# Notebook: a nanobody against a Lactococcus phage gp6-like head-tail connector protein

The target is the phage gp6-like head-tail connector protein from Lactococcus, possibly one domain of it.

Target: MTLEEIKTWVDNKLSAFKLRMRIGSNAEDKNLRQMLTSSATTLIRLTGARDLDDPTLVSLIFDRARYEYNDALDEFVGNYHEEINMLYVQYGLEGDADDNKPETGQE

Starting nanobody, numbered sequentially along the chain: QVQLQESGGGLVQPGGSLRLSCAASGSTFSDSWNGWYRQAPGKQRELVAAILIGDEIHYADSVKGRFTISRDNAKNTVYLQMNSLKPEDTAVYYCTARNLALALRYWGQGTQVTVSS

Structure prediction before any mutation:
């Protein structure tokens, strides 16, 4: 999943996200795209989910972006841990079963 | 930088028990997923047990009822209690941690468990 694919998905979902947020203006569109892109990237890395059509992933991306928009991001994981765990069990645990040990990440 | 160190592996007879430990240094396990994986020679690495967000625990079917994962936050250590060990449990056991804020996963170096007569 490339960053360009994620950005294209975000462009296609922006109107749906704004409707859910009850935002009628285009004044914040650049910031909303950044929040959606950040949320998609983070949740894909966290869970190993890579199907942007998976409804659980779409809903989580929208909910994380909503939490970020309302300055509540620190509460997101606690409130959505069951859904995050579901994606991780479905994608992340089995993805980590590859023969190669993952590289140590940057802290 | 987070470093994970496994210990407690060894040679044990079938039906025996071992307790693996995984100590973390360089960071906290706050908001982390923790787990144990194992890899036998010539096989893919497989999940053994994981502690998920909200302390939800997940076990592979092959170890349910025999293995127990736990965490001691005061010691920054994750454990795997392995009972009723079988030859098919022979593998290198790796502990893992995934930092939820950065979505980074860390692996230990592994500890050998050998179950043989």
């Amino acid at each position: 999943m490339t960053l360009e694919e994620i950005k294209t998905w975000v462009d296609n979902k922006l109107s749906a996200f704004k409707l859910r947020m009850r935002i009628g203006s285009n004044a914040e569109d650049k910031n909303l795209r950044q929040m959606l892109t950040s949320s998609a990237t983070t949740l894909i890395r966290l869970t190993g989910a890579r199907d942007l059509d998976d409804p659980t992933l779409v809903s989580l991306i929208f909910d994380r972006a909503r939490y970020e928009y309302n300055d509540a991001l620190d509460e997101f994981v606690g409130n959505y841990h069951e859904e995050i765990n579901m994606l991780y069990v479905q994608y992340g645990l089995e993805g980590d079963a590859d023969d190669n040990k993952p590289e140590t990440g940057q802290e | 930088q987070v470093q994970l160190q496994e210990s407690g592996g060894g040679l044990v007879q079938p039906g025996g028990s071992l307790r693996l430990s995984c100590a973390a240094s360089g960071s906290t396990f706050s908001d982390s997923w923790n787990g144990w994986y194992r890899q036998a020679p010539g096989k893919q690495r497989e999940l053994v047990a994981a502690i998920l967000i909200g302390d939800e625990i997940h076990y592979a079917d092959s170890v349910k009822g025999r293995f127990t994962i736990s965490r001691d936050n005061a010691k920054n250590t994750v454990y795997l209690q392995m009972n009723s060990l079988k030859p098919e449990d022979t593998a290198v056991y790796y502990c893992t941690a995934r930092n939820l804020a950065l979505a980074l996963r860390y692996w230990g170096q592994g500890t050998q468990v050998t179950v043989s007569s």

No measured binding data enter these pages: every structure and every effect on binding is computed.

## Design 1: tryptophan 33 to threonine, leucine 52 to histidine

As long as this pair of mutations is included, the binder is predicted to underperform the starting design by a wide margin. In the start, Trp33 (CDR1) packs against target Leu46, Ile84 and Tyr88, and Leu52 (CDR2) against target Asn85 and Tyr88. The model finds no reliable placement for the mutant. Both changes trade greasy surface for smaller or more polar groups, a likely reason. The start remains the incumbent.

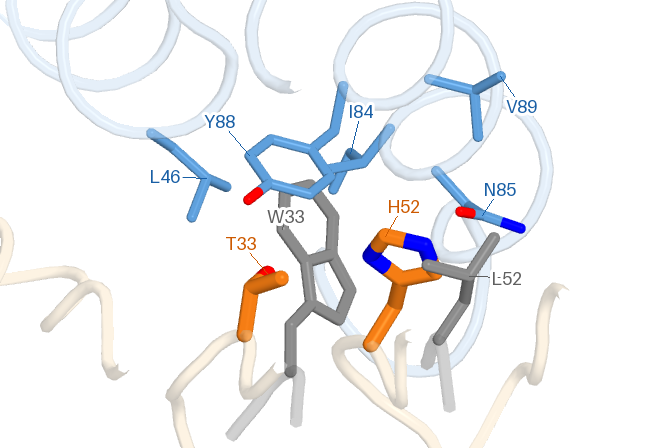
Tryptophan 33 to threonine and leucine 52 to histidine near target Leu46, Ile84, Asn85, Tyr88 and Val89, with the old side chains gray, the new ones orange and the target's residues blue. Here and below, any dashes link polar atoms that lie close in one sampled model; the discussion ignores those that don't recur across predictions.

## Design 2: glycine 54 to alanine, alanine 101 to serine

What happens to binding with these two mutations is that, by prediction, it stays about where it was. Residue 54 (CDR2) goes from grazing target His81 to packing on it. Residue 101 (CDR3) has no steady contact before or after. Elsewhere, binder Arg105 loses its hydrogen bond to target Tyr88 and gains a salt bridge with target Asp99. One added methyl group probably buys little. The incumbent stays.

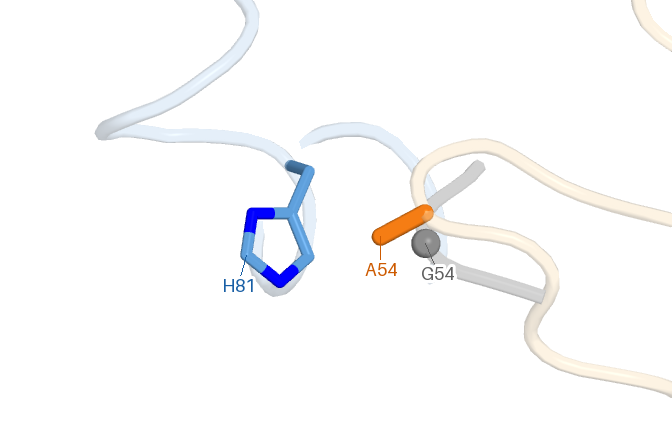
Glycine 54 to alanine beside target His81.

## Design 3: tryptophan 33 to isoleucine, leucine 102 to threonine, arginine 105 to glutamine

Let's talk about this trio, which is predicted to help binding to the target by a large margin. Ile33 keeps only the Tyr88 part of tryptophan's contacts. Residue 102 (CDR3) gives up a marginal touch on target Arg45. Gln105 (CDR3) still packs on target Asp96 but loses arginine's salt bridge there and its hydrogen bond to Tyr88. The pose shifts, and Leu52 and Ile53 (both CDR2) gain packing on target Val89 and Asn85. The lost contacts don't explain the gain, and no single mutation can be credited. All three carry forward in the new incumbent.

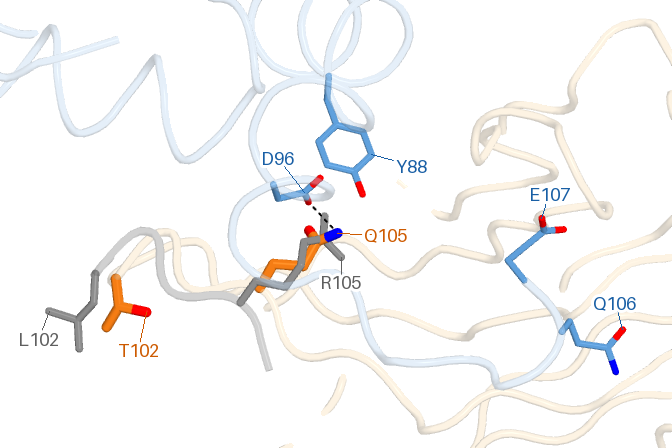
Leucine 102 to threonine and arginine 105 to glutamine near target Tyr88, Asp96, Gln106 and Glu107.

## Design 4: threonine 96 to phenylalanine, arginine 98 to tryptophan, glutamine 105 to arginine

As far as binding the target goes, this CDR3 trio is predicted to be detrimental. Phe96 now packs on target Tyr88 and Leu93, where threonine only grazed Tyr88. Trp98 packs on target Leu46, Thr47 and Tyr88 but loses arginine's hydrogen bonds to the backbone of target Arg45 and Leu46. Arg105 swaps packing on Asp96 for a hydrogen bond to the backbone of Gly92. The pose moves, costing Leu52 its packing on Val89 and Ala103 its packing on Leu46. Bulky rings may crowd this loop. The incumbent stays.

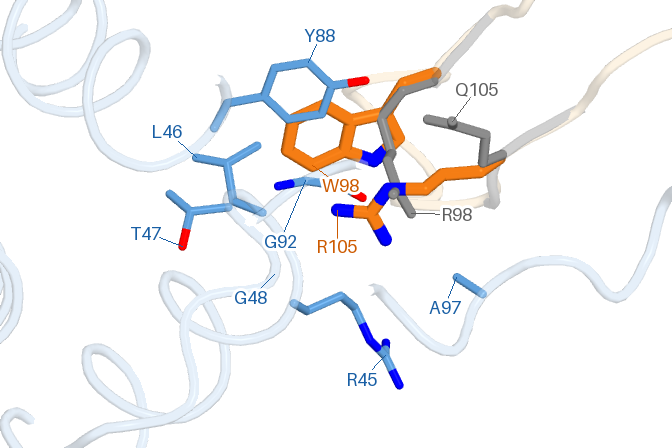
Arginine 98 to tryptophan and glutamine 105 to arginine near target Arg45, Leu46, Tyr88 and Gly92, with the old binder laid onto the new pose.

## Design 5: glutamate 56 to glutamine, arginine 98 to tyrosine

As long as these two mutations are included, the binder is expected to underperform the incumbent. Gln56 (CDR2) keeps the hydrogen bond to target Asn85 and removes a negative charge sitting close to target Glu82. Tyr98 (CDR3) holds on to Leu46 but loses arginine's backbone hydrogen bonds and its packing on Tyr88. Ala103 also loses its packing on target Arg45 and Leu46. The thinner CDR3 contact is a plausible cause. Neither mutation is kept.

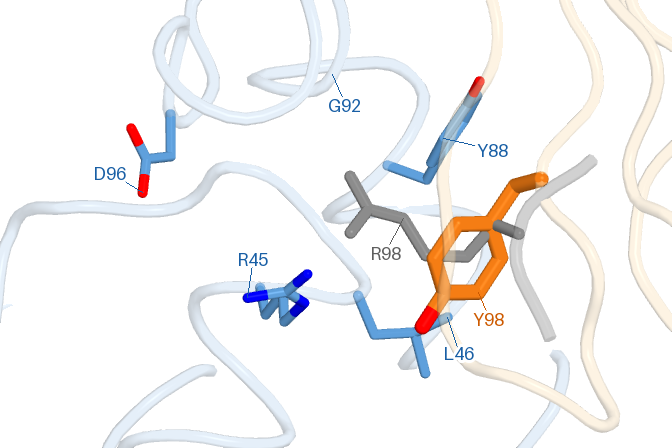
Arginine 98 to tyrosine near target Arg45, Leu46, Tyr88, Gly92 and Asp96.

## Design 6: isoleucine 33 to asparagine, leucine 100 to arginine, alanine 103 to valine

What happens to binding with this trio is that, in the model, it goes down sharply. In the incumbent, Ile33 (CDR1) packs on target Tyr88, Leu100 (CDR3) grazes Leu46, and Ala103 (CDR3) packs on target Arg45 and Leu46. The mutant has no dependable pose, so its contacts can't be read. Polar asparagine in place of greasy isoleucine is one likely problem, though the three are not separated. The incumbent stays.

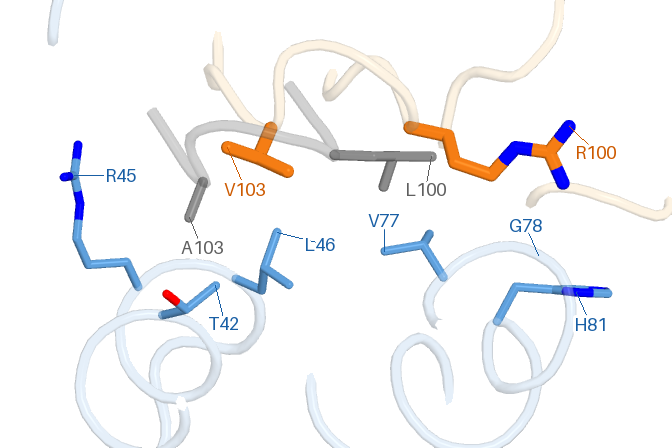
Leucine 100 to arginine and alanine 103 to valine near target Thr42, Arg45, Leu46, Val77 and His81.

## Design 7: serine 32 to tyrosine, arginine 98 to threonine, asparagine 99 to glycine

Let's talk about these three mutations, which are predicted to help binding to the target. Residue 32 (CDR1) has no steady contact either way, and residue 99 (CDR3) only grazes Leu46 throughout. Thr98 keeps arginine's packing on Leu46 but drops its backbone hydrogen bonds and its contact with Tyr88. As the pose shifts, framework Leu47 packs on Tyr88 and forms a backbone hydrogen bond with target Gly92. That resettling may compensate, but the credit can't be divided. All three carry forward in the new incumbent.

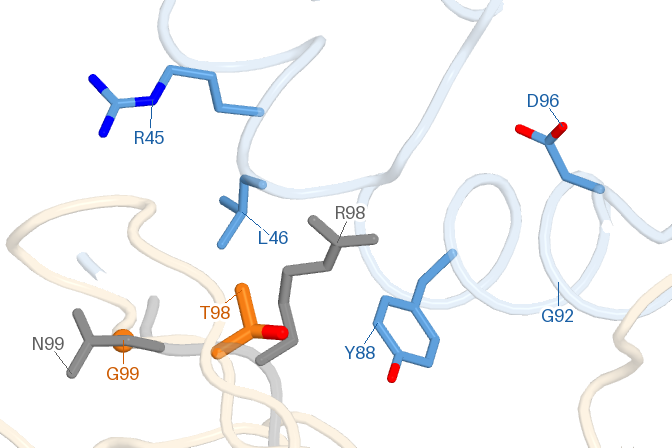
Arginine 98 to threonine and asparagine 99 to glycine near target Arg45, Leu46, Tyr88, Gly92 and Asp96.

## Design 8: leucine 52 to tyrosine, leucine 104 to arginine, tyrosine 106 to leucine

As far as binding the target goes, this trio is predicted to be strongly detrimental. Leu52 (CDR2) packs on target Asn85, Tyr88 and Val89, Leu104 (CDR3) on target Glu107, and Tyr106 (CDR3) grazes the target's tail. With the mutations, no trustworthy pose emerges. Tyrosine may be too large for leucine 52's place, but the test doesn't isolate it. The incumbent stays.

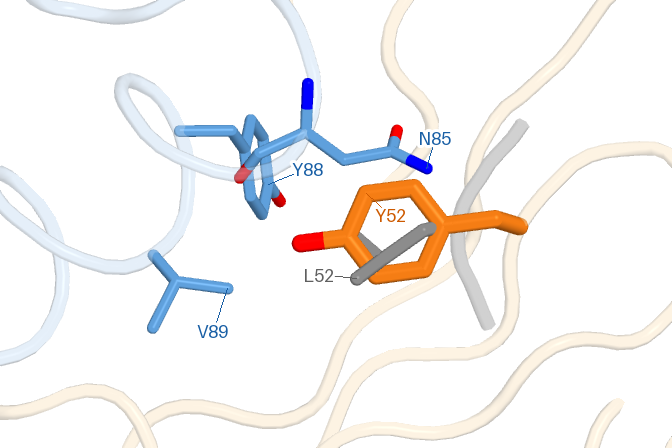
Leucine 52 to tyrosine near target Asn85, Tyr88 and Val89, with the variant laid onto the earlier design's pose.

## Design 9: alanine 50 to phenylalanine, tyrosine 106 to serine

As long as this pair is included, the binder is predicted to fall far short of the incumbent. Phe50 (CDR2) packs on target Leu93, where alanine only grazed Tyr88. Ser106 (CDR3) barely meets Glu107. The pose shifts: binder Tyr37 loses its hydrogen bond to target Tyr88, and Leu47 its packing there. The bulk of phenylalanine may force this shift. Neither mutation is kept.

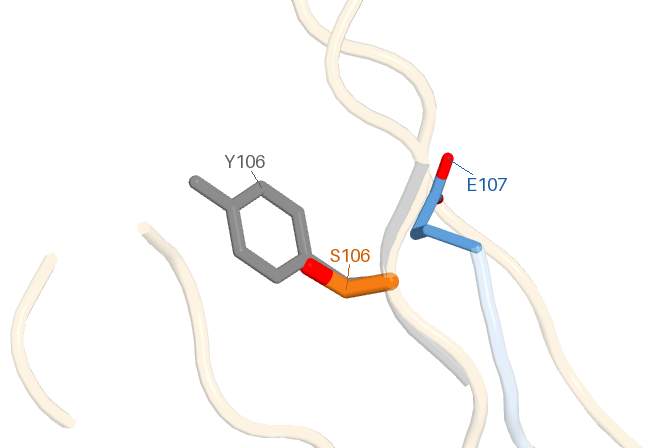
Tyrosine 106 to serine near target Glu107, with the old binder laid onto the new pose.

## Design 10: glycine 35 to aspartate, tyrosine 106 to phenylalanine

What happens to binding with these two is that, by prediction, it drops steeply. Asp35 (CDR1) gains packing and a hydrogen bond on target Tyr88, which glycine merely grazed. Phe106 (CDR3) has no steady contact. Again Tyr37 loses its hydrogen bond to Tyr88 and Leu47 its packing there. A larger, charged group at glycine's position probably disturbs its neighbors. The incumbent stays.

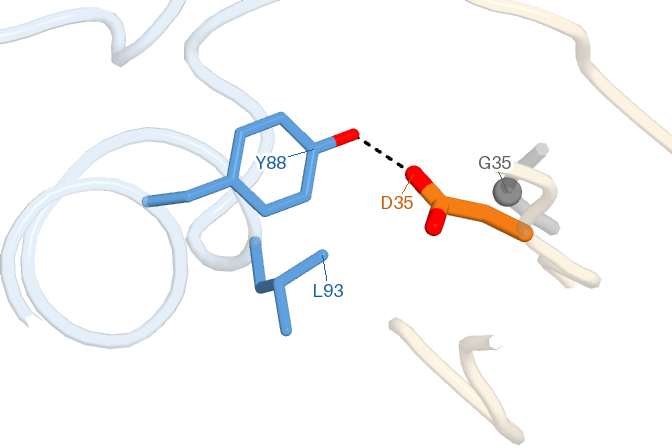
Glycine 35 to aspartate near target Tyr88 and Leu93.

## Design 11: glycine 35 to leucine, alanine 103 to tyrosine, tyrosine 106 to tryptophan

Let's talk about this trio, which is predicted to hurt binding to the target badly. Leu35 packs on target Tyr88 and Leu93, and Tyr103 adds Thr42 to alanine's contacts with target Arg45 and Leu46. Trp106 only grazes Gly105. Despite the added packing, the Tyr37 and Leu47 contacts with Tyr88 disappear once more. Added size is the likely trouble, though its source is unresolved. The incumbent stays.

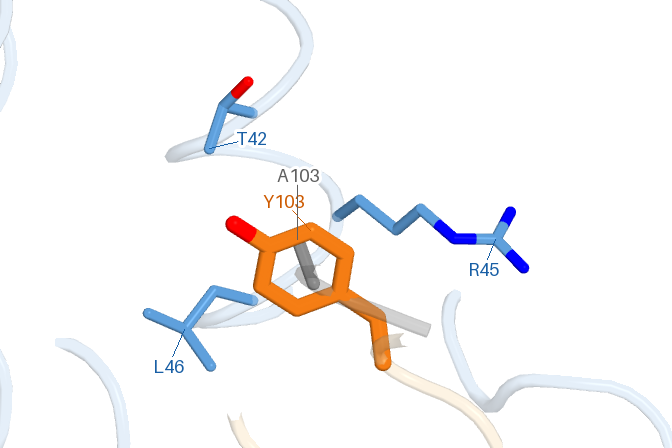
Alanine 103 to tyrosine near target Thr42, Arg45 and Leu46.

## Design 12: threonine 98 to valine, glycine 99 to leucine, leucine 100 to glycine

As far as binding the target goes, this CDR3 trio is predicted to be detrimental. Val98 packs on Leu46 just as threonine does, and residues 99 and 100 still make only glancing contacts. Ile53 loses its packing on Asn85. These small contact changes don't clearly explain the decline. The incumbent stays.

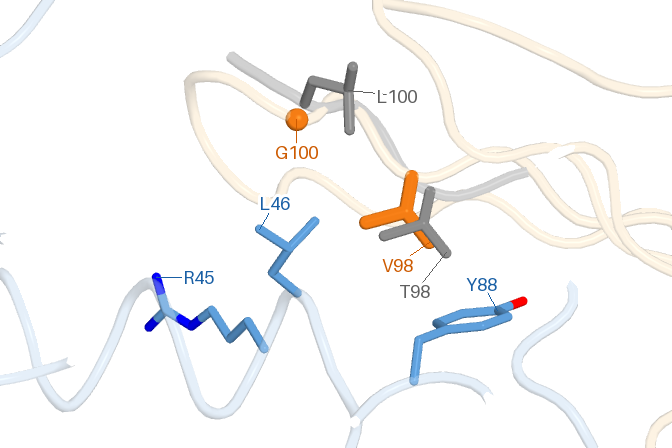
Threonine 98 to valine and leucine 100 to glycine near target Arg45, Leu46 and Tyr88.

## Design 13: glutamate 56 to arginine, threonine 98 to arginine

As long as both arginines are included, the binder is predicted to underperform the incumbent. Arg56 (CDR2) exchanges glutamate's hydrogen bond with Asn85 for a salt bridge with target Glu82. Arg98 (CDR3) regains hydrogen bonds to the backbone of target Arg45 and Leu46, plus packing on Tyr88. Binder Arg45 loses its backbone hydrogen bond with Asp96. The new contacts evidently don't pay for themselves in the model, and the reason isn't clear. Neither mutation is kept.

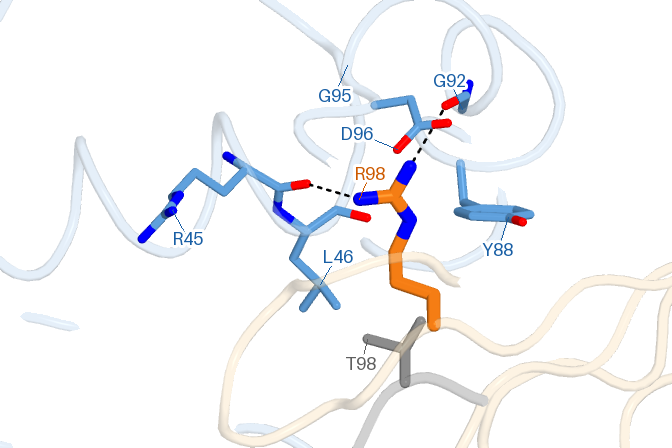
Threonine 98 to arginine near target Arg45, Leu46, Tyr88, Gly92 and Asp96.

## Design 14: isoleucine 53 to serine, threonine 98 to valine

What happens to binding with this pair is that, by prediction, it goes down by a large margin. Ile53 (CDR2) packs on target Val77, His81, Ile84 and Asn85; serine keeps only the backbone hydrogen bond to Asn85. Val98 (CDR3) retains threonine's contact with Leu46. Losing isoleucine's greasy surface is the probable main cost. The incumbent stays.

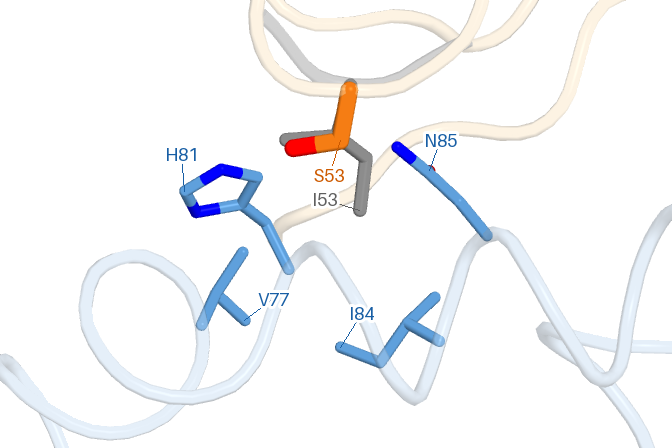
Isoleucine 53 to serine near target Val77, His81, Ile84 and Asn85.

## Design 15: leucine 52 to histidine, histidine 58 to alanine

Let's talk about these two CDR2 mutations, which are predicted to hurt binding to the target severely. Leu52 packs on Asn85, Tyr88 and Val89, and His58 on Val89. The mutant yields no reliable pose. Both mutations plausibly cut into the packing, one through polarity and the other through lost size. The incumbent stays.

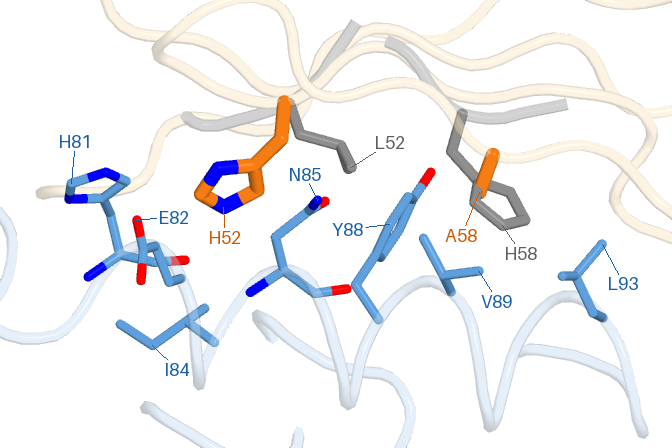
Leucine 52 to histidine and histidine 58 to alanine near target Asn85, Tyr88, Val89 and Leu93.

## Design 16: histidine 58 to methionine, alanine 103 to glycine

As far as binding the target goes, this pair is predicted to be beneficial. Met58 (CDR2) keeps histidine's packing on Val89 and adds Leu93. Gly103 (CDR3) only grazes the target residues that alanine packed on, while Leu100 now packs on Val77 and Thr102 gains a backbone hydrogen bond to target Arg45. Methionine's greasy side chain suits Val89 and Leu93, though glycine's share is unknown. Both carry forward in the new incumbent.

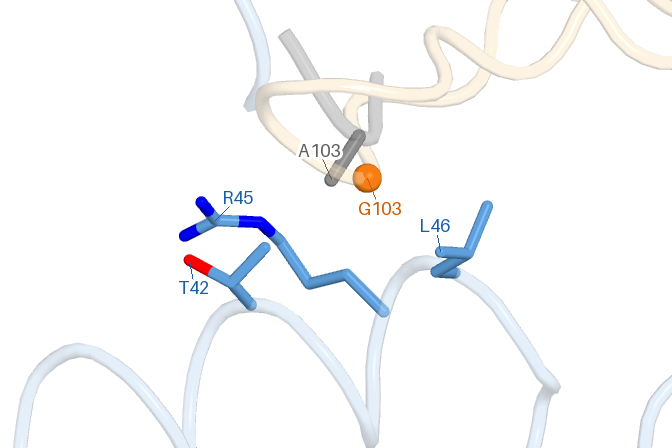
Alanine 103 to glycine near target Thr42, Arg45 and Leu46.

## Design 17: alanine 101 to tyrosine, threonine 102 to glycine, leucine 104 to arginine

As long as this CDR3 trio is included, the binder is predicted to track the incumbent closely. Tyr101 gains packing on Val77, but Gly102 loses the backbone hydrogen bond to target Arg45, and Arg104 loses leucine's packing on that residue. Gains and losses may roughly cancel. The incumbent stays.

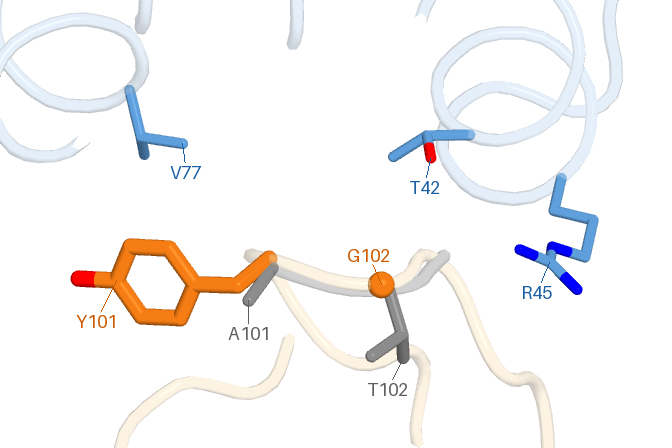
Alanine 101 to tyrosine and threonine 102 to glycine near target Thr42, Arg45 and Val77.

## Design 18: glycine 35 to valine, isoleucine 53 to threonine, glycine 103 to valine

What happens to binding with this trio is that, in the model, it falls heavily. Val35 (CDR1) packs on Leu93, and Val103 (CDR3) on target Arg45 and Leu46. Thr53 (CDR2) gains hydrogen bonds to His81 and Asn85 but loses packing on Ile84. The pose shifts, and Tyr37 again loses its hydrogen bond to Tyr88. Extra bulk at the glycines may contribute. The incumbent stays.

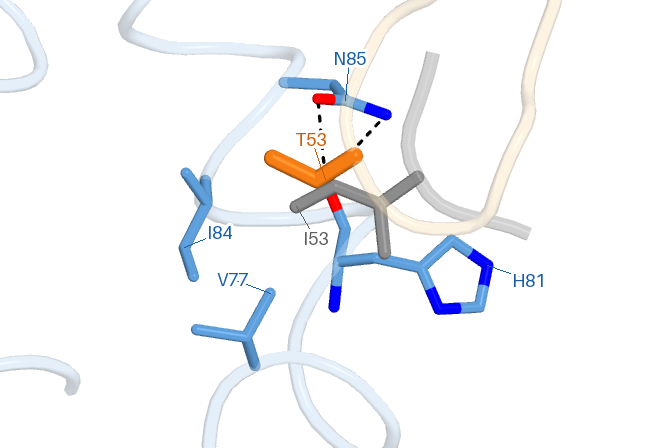
Isoleucine 53 to threonine near target Val77, His81, Ile84 and Asn85.

## Design 19: leucine 100 to alanine, leucine 104 to tryptophan

Let's talk about this CDR3 pair, which isn't predicted to change binding to the target appreciably. Ala100 only grazes Leu46 and Val77, where leucine packed on Val77. Trp104 keeps leucine's packing on target Arg45. Ile53 loses its contact with Asn85. These losses appear tolerable in the model. The incumbent stays.

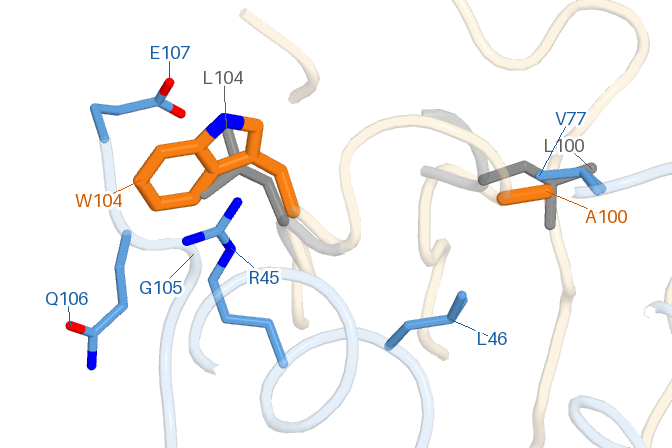
Leucine 100 to alanine and leucine 104 to tryptophan near target Arg45, Leu46, Val77 and Glu107.

## The best design

Design 16 finishes as the best, with predicted binding far stronger than the start's.

Final nanobody: QVQLQESGGGLVQPGGSLRLSCAASGSTFSDYINGWYRQAPGKQRELVAAILIGDEIMYADSVKGRFTISRDNAKNTVYLQMNSLKPEDTAVYYCTATGLATGLQYWGQGTQVTVSS

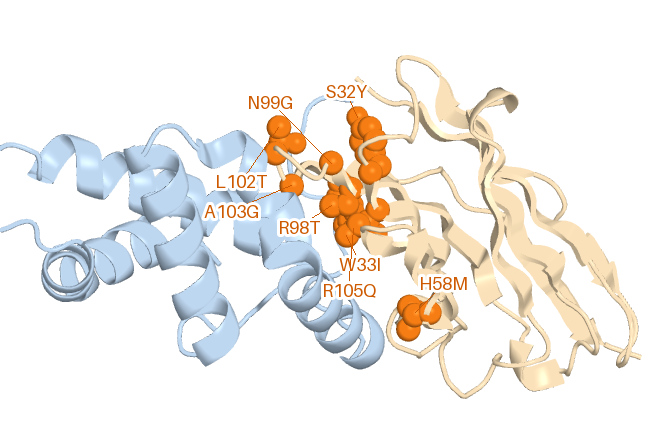
The whole final complex, with the target pale blue, the binder pale orange and the side chains that differ from the start shown as orange spheres.

## What this target wants from a binder

The predictions favor a greasy CDR1 and CDR2 surface against the target's helices. Position 33 does best with isoleucine, facing Tyr88; the polar replacements came in losing combinations. Leucine at 52 and isoleucine at 53 look worth keeping, since every design that replaced either fell far behind, always alongside other mutations. Methionine at 58 fits Val89 and Leu93. Glutamate at 56 serves Asn85, and neither glutamine nor arginine there appeared in a better design.

CDR3 seems to want modest side chains. Threonine at 98 and glycine at 103 belong to the best design, and larger groups at either position came only in losing combinations. Glutamine at 105 accompanied a large gain despite losing a salt bridge with Asp96. Positions 101 and 104 appear more forgiving.

Avoid filling glycine 35: aspartate, leucine and valine all coincided with large losses and a lost hydrogen bond between binder Tyr37 and target Tyr88. Tyrosine 106 is also best left alone, though its changes were never tested by themselves. Above all, added contacts are no guarantee: several designs gained them and were still predicted to bind worse.